Substitutions in an antibody Fv against a DUF1499 domain-containing protein

The target is a DUF1499 domain-containing protein from unclassified Endozoicomonas (unprefixed residues): MSCPDTPNCVSSQATGDQYIAPLVAPESTSKSNTPEIKQTLIDILSRWPRTEVTSNKNNIITAVISSRWMGFKDDLVLVVNNDESVDVRSSSRTGHYDFGVNRERVEELRGDLTR

The starting Fv (heavy chain H:, light chain L:, each numbered sequentially): VH: QVQLQESGPGLVKPSETLSLTCTVSGGSIIVRDVYWGWIRQPPGKGLEWIGSISHTGTTQYNPSLKSRVTISVDTSKNQFSLKMNSMTAADTAVYYCARVGGPDEGSEDVEVYLAFPYWGQGTLVTVSS VL: QSALTQPPSVSGAPGQRVAISCTGSSAISDDGNYVHWYQQLPRTAPKLLIYGNSKRASGVPDRFSGSQSGTSASLVITGLQPEDEADYFCQSLDSRLKSLVFGTGTKVTVL

All structures and outcomes here are model predictions, not experimental results.

Step 1. With H:T58I/H:V110G/L:S95G, the complex is predicted to hold about as well as before. In CDR-H2, isoleucine lacks the hydroxyl of H:T58, so it loses the hydrogen bond to E104 while keeping R103 and reaching E107. In CDR-H3, H:G110 meets R50 through a backbone hydrogen bond instead of valine packing. L:95 only grazes H96 and Y97 either way. The starting design remains the baseline.

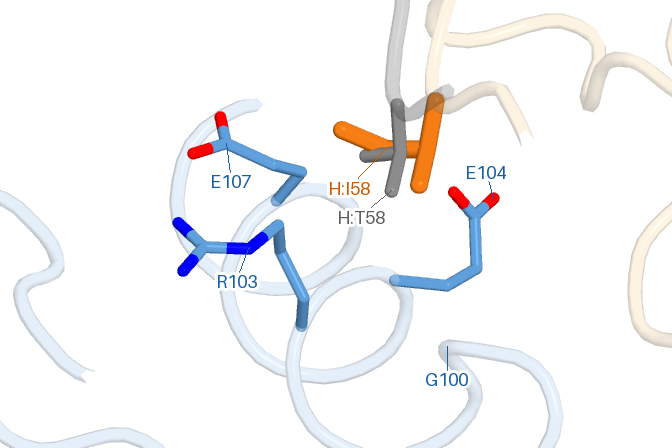
H:T58I beside G100, R103, E104 and E107, with the old side chain gray, the new one orange and target residues blue. Each close-up shows one of several predicted models, with close polar atoms joined by dashes; the text follows the consensus of the predictions, so the two can differ.

Step 2. The L:G32I variant is predicted to bind tighter than the baseline. The CDR-L1 glycine has no lasting target contact, whereas isoleucine brushes M70 and F72. A hydrophobic side chain plausibly suits these nonpolar loop residues, though so light a touch may not explain the whole gain. The substitution is carried forward.

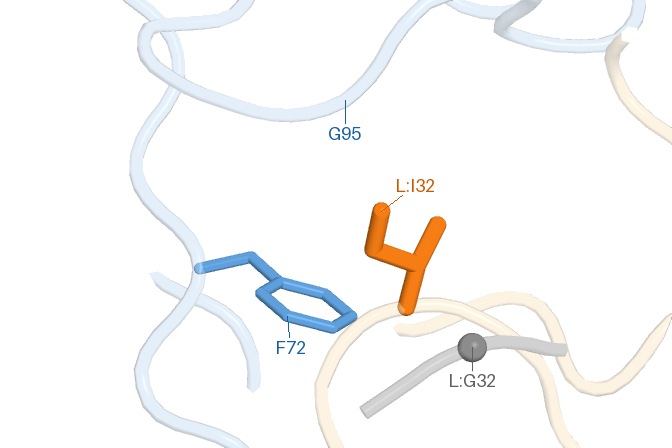
L:G32I with target residues F72 and G95.

Step 3. H:Y35F/H:E111N is expected to leave the Fv better able to bind. In CDR-H1, the ring at H:35 stays against F99 without its hydroxyl. In CDR-H3, H:E111 lies against W69 and hydrogen-bonds to the R68 backbone, while neutral H:N111 contacts V101 instead. H:Q60 switches its hydrogen bond from Y97 to the F99 backbone, and H:S52 eases away from F99. Neither substitution can be credited alone, and both join the baseline.

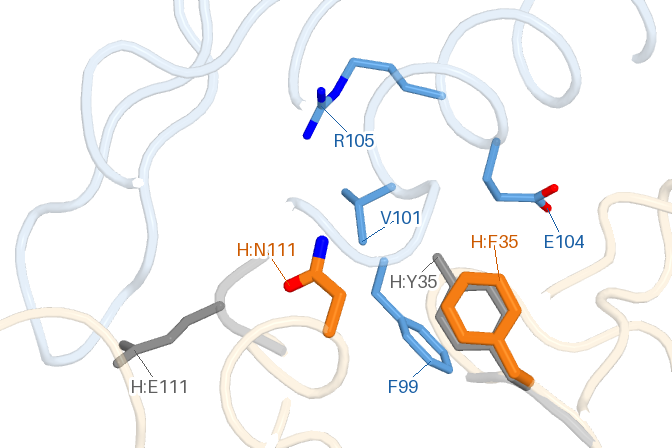
H:E111N and H:Y35F near F99, V101, E104 and R105, with the old binder laid onto the new pose.

Step 4. H:R32S/H:D33S, placed in the baseline, shifts predicted binding unfavorably. H:R32 in CDR-H1 rests against E108 and forms a salt bridge with D112, whereas serine offers only a hydrogen bond to E108. H:D33 has just a faint contact with E108 to lose. Removing a positive charge beside this acidic helix is the likelier cost, and the pair is dropped.

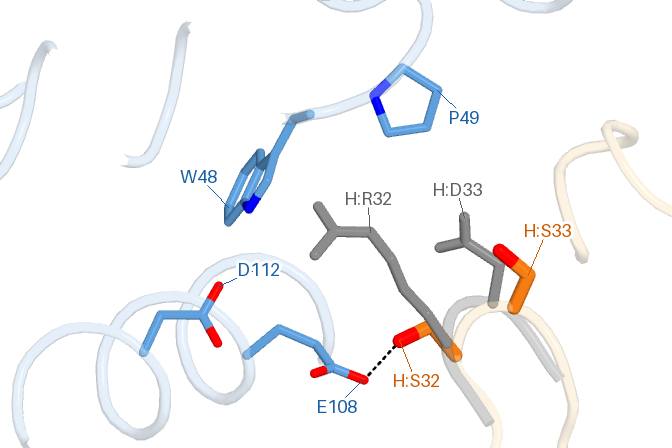
H:R32S and H:D33S with W48, P49, E108 and D112.

Step 5. Owing to H:T58V/H:D109Y/H:Y113F, the modelled complex strengthens. H:V58 gives up the hydrogen bond to E104 but nestles against R103, E104 and E107. In CDR-H3, H:D109 has a salt bridge to R50 and contacts from S67 to W69; tyrosine instead settles on W48, P49 and I65, a nonpolar patch suited to a ring. H:F113 keeps the W69 contact, H:V110 gains S67, and H:N111 slips from V101. Better nonpolar packing may outweigh the lost polar bonds. All three substitutions enter the baseline.

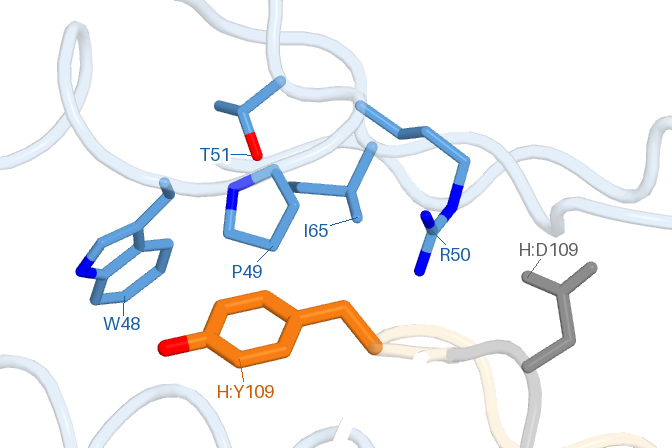
H:D109Y with W48, P49, R50, T51 and I65, the old binder laid onto the new pose.

Step 6. The H:N111Q variant and the baseline are predicted to bind about equally. The longer amide turns a glancing contact with V101 into a firmer one, while H:V58 loses its hold on E104. These changes may offset each other, and H:N111 stays.

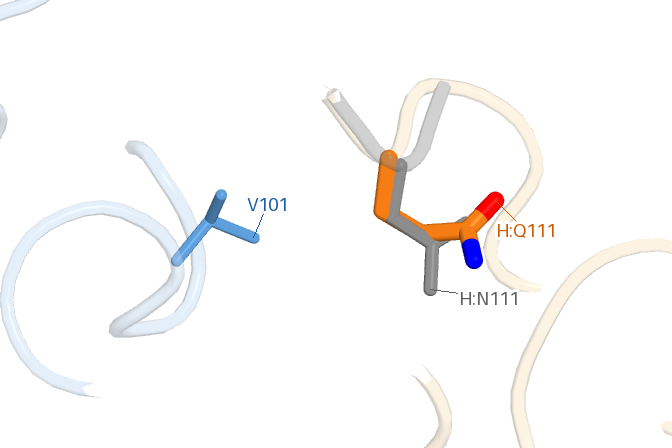
H:N111Q beside V101.

Step 7. H:R32K is expected to leave the Fv less able to bind. Lysine keeps the salt bridges to E108 and D112, so charge alone does not explain the result. Arginine's broad guanidinium group may engage these carboxylates better. Elsewhere, H:Y109 loses I65, H:Q60 returns from the F99 backbone to Y97, and L:K55 gains W69. The baseline stands.

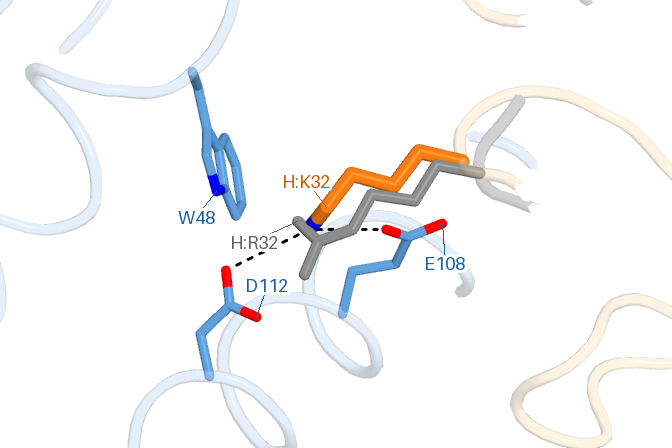
H:R32K with W48, E108 and D112.

Step 8. H:R32S/H:V58L shifts predicted binding sharply for the worse. Serine again replaces salt bridging with a hydrogen bond to E108. The larger leucine keeps R103 and E104 but exchanges E107 for G100, while H:F35 loses V101 and H:Y109 loses I65. Leucine may fit the helix poorly, though it is not tested alone. Neither substitution is kept.

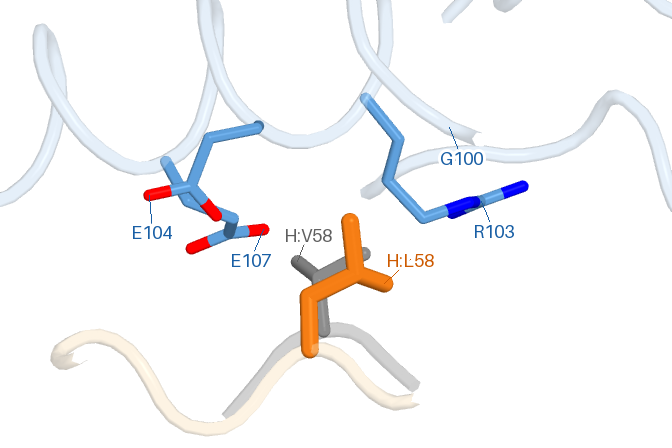
H:V58L with G100, R103, E104 and E107.

Step 9. With H:R32N/H:S107A/H:L114Q, the predicted complex weakens greatly. The variant has no reliable docked arrangement, so only the old contacts can guide us. Asparagine removes the charge facing E108 and D112, and glutamine puts a polar group where H:L114 in CDR-H3 lies against F99. H:S107 has no stable contact to lose. The first two are the likelier causes, and the set is discarded.

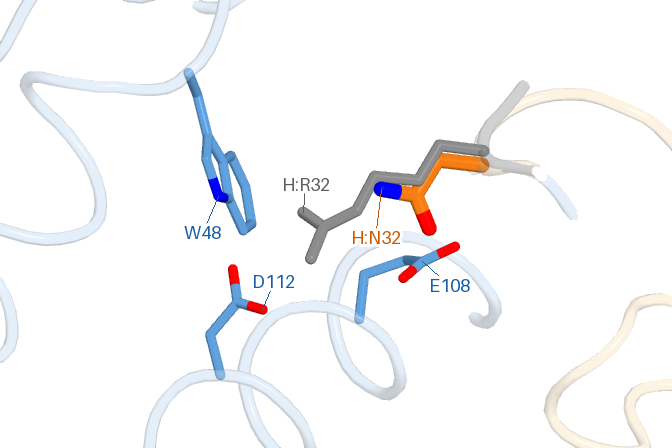
H:R32N with W48, E108 and D112, the variant laid onto the earlier design's pose.

Step 10. The H:R32K/H:T56S/H:F113K variant is predicted to bind more weakly than the baseline. H:K32 retains the salt bridge to D112 but not to E108. In CDR-H2, serine preserves the hydrogen bond to E104 but, lacking threonine's methyl, loses packing against E104 and E107. H:K113 still meets W69, now without a ring, and H:N111 replaces H:V112 against F72. Since H:R32K is unfavorable alone, the others' effects are unclear. The baseline is unchanged.

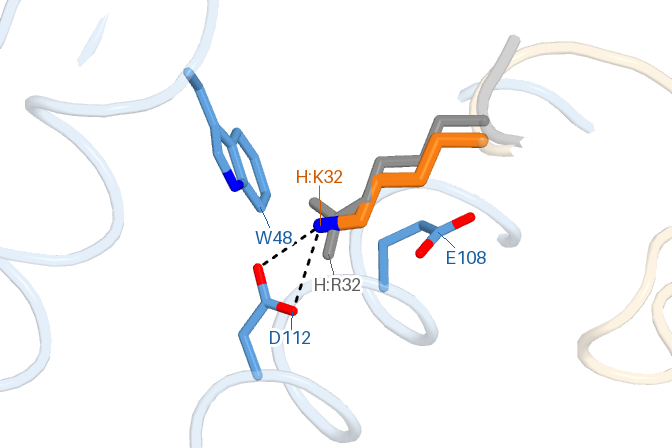
H:R32K alongside W48, E108 and D112.

Step 11. L:Y34H is expected to leave the Fv about as able to bind as before. Both rings rest on M70 from CDR-L1, suggesting that the smaller, more polar histidine suffices here. The baseline keeps tyrosine.

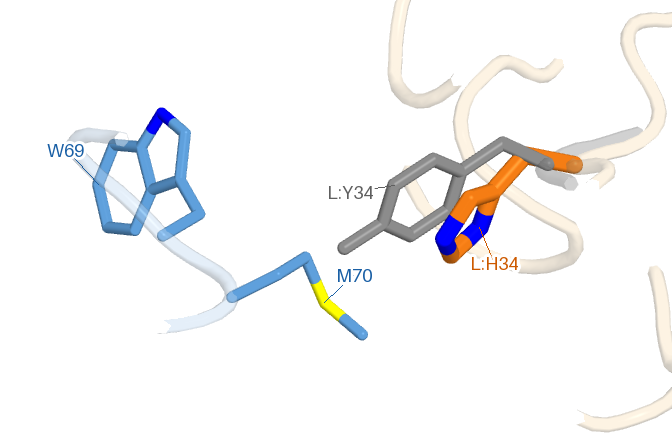
L:Y34H beside W69 and M70.

Step 12. H:R32E, placed in the baseline, shifts predicted binding very unfavorably. No dependable pose emerges. Glutamate would put a negative charge where arginine pairs with E108 and D112, so repulsion is a reasonable inference. The substitution is rejected.

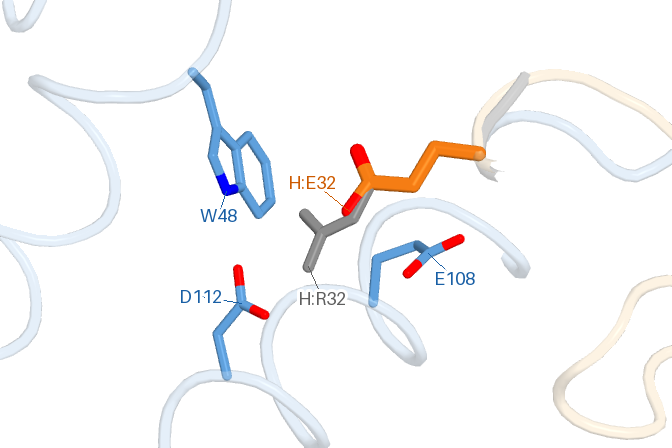
H:R32E with W48, E108 and D112, the variant laid onto the earlier design's pose.

Step 13. Owing to H:R32N, the modelled complex weakens. Asparagine still touches E108 but cannot form salt bridges. H:D33 gains a backbone hydrogen bond to E108, yet its negative charge now sits near that glutamate. H:H55 loses its hydrogen bond to E108, and H:Y109 loses I65. The decline is milder than in step 9, implicating the accompanying substitutions there. Arginine stays.

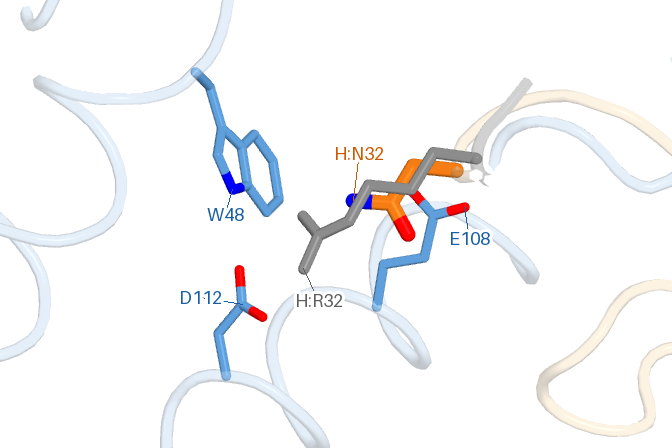
H:R32N with W48, E108 and D112.

Step 14. The H:F35I/H:H55K/H:D104Y variant is predicted to bind far more weakly than the baseline. H:I35 keeps F99 but loses V101, and H:Y104 in CDR-H3 only skims W69. In CDR-H2, H:K55 replaces histidine's hydrogen bond to E108 with a salt bridge, and H:D33 gains one with R50. However, H:R32 moves toward P49 and loses D112, and H:Q60 lets go of the F99 backbone. The new salt bridges apparently fail to compensate, and the set is dropped.

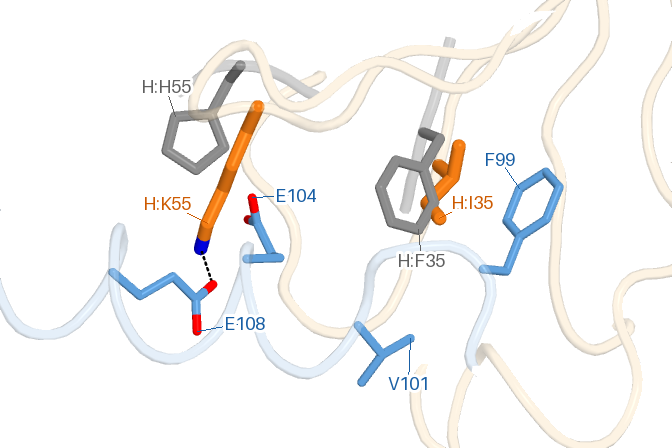
H:H55K and H:F35I with F99, V101, E104 and E108.

Step 15. H:S52N/L:K98Y is expected to leave the Fv less able to bind. In CDR-H2, asparagine presses on F99, which serine only grazes. In CDR-L3, tyrosine keeps lysine's contacts with P7 and Y97. L:L93 also reaches F99, while H:F35 loses V101. Crowding around F99 is possible, but the contacts give no clear explanation. The baseline holds.

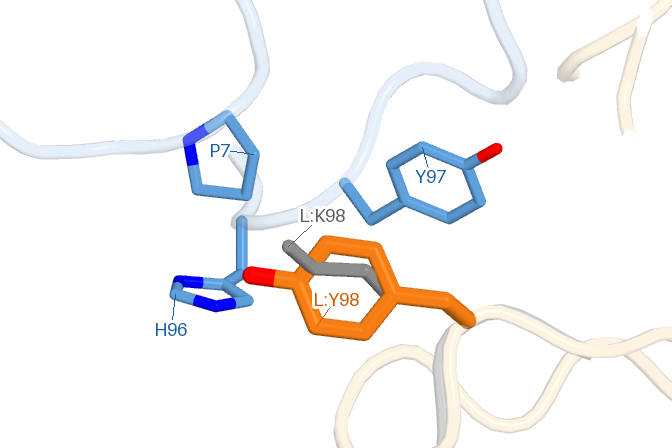
L:K98Y with P7, H96 and Y97.

Step 16. H:F35Y/H:Y109D/H:F113Y shifts predicted binding unfavorably. These substitutions restore starting residues. H:Y35 keeps F99 but loses V101, H:D109 trades W48, P49 and I65 for the R50 salt bridge, and H:Y113 stays on W69. H:Q60 again bonds to Y97 rather than the F99 backbone. This supports the three baseline residues as a group without ranking them, and they are retained.

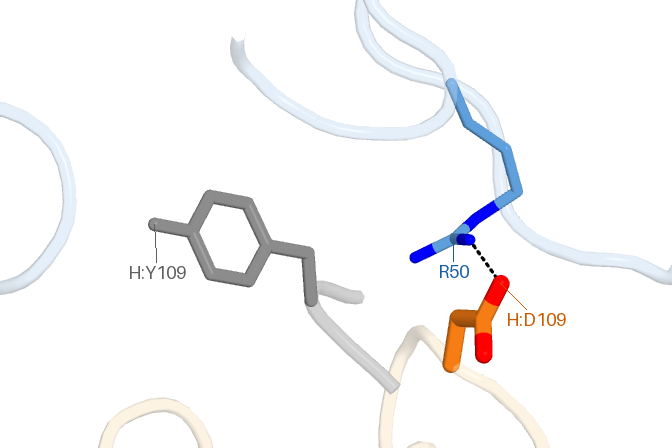
H:Y109D beside R50, with the old binder laid onto the new pose.

The best design is the step 5 baseline, carrying H:Y35F/H:T58V/H:D109Y/H:E111N/H:Y113F/L:G32I. It has a confidently modelled interface and is predicted to bind far better than the start.

Final sequences: VH: QVQLQESGPGLVKPSETLSLTCTVSGGSIIVRDVFWGWIRQPPGKGLEWIGSISHTGVTQYNPSLKSRVTISVDTSKNQFSLKMNSMTAADTAVYYCARVGGPDEGSEYVNVFLAFPYWGQGTLVTVSS VL: QSALTQPPSVSGAPGQRVAISCTGSSAISDDINYVHWYQQLPRTAPKLLIYGNSKRASGVPDRFSGSQSGTSASLVITGLQPEDEADYFCQSLDSRLKSLVFGTGTKVTVL

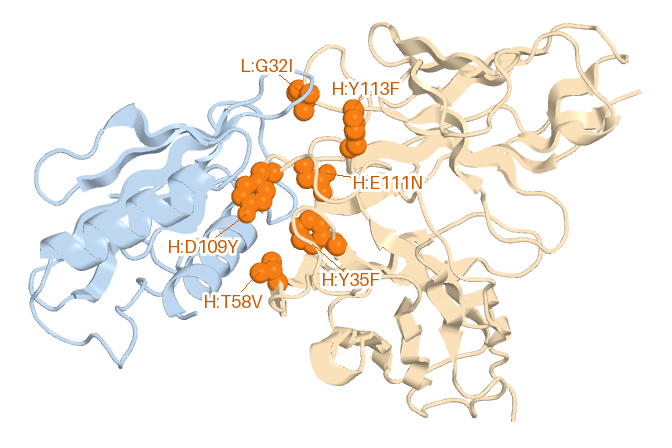
The final complex, with the target pale blue, the binder pale orange and side chains differing from the start as orange spheres.

Against the target's acidic helix, the predictions favor arginine at H:32, paired with E108 and D112. Lysine and asparagine do worse, and glutamate far worse. Alongside it, the best design has hydrogen-bonding side chains at H:54, H:55 and H:56 facing E104 and E108, and a compact valine at H:58.

Elsewhere the predictions mostly favor nonpolar contact. H:F35, H:W49, H:L114 and L:L100 surround F99, whose backbone bonds to H:Q60, while L:L93 and L:K98 cover Y97. Aromatic rings sit at H:109 against W48, P49 and I65, and at H:113 against W69, though their support comes from grouped substitutions. Isoleucine at L:32, near M70 and F72, helps on its own. H:111 accepts asparagine or glutamine, and L:34 tyrosine or histidine. The predictions argue against replacing H:R32 and, less conclusively, against extra bulk or polar substitutions around F99 and trading nonpolar packing for a salt bridge.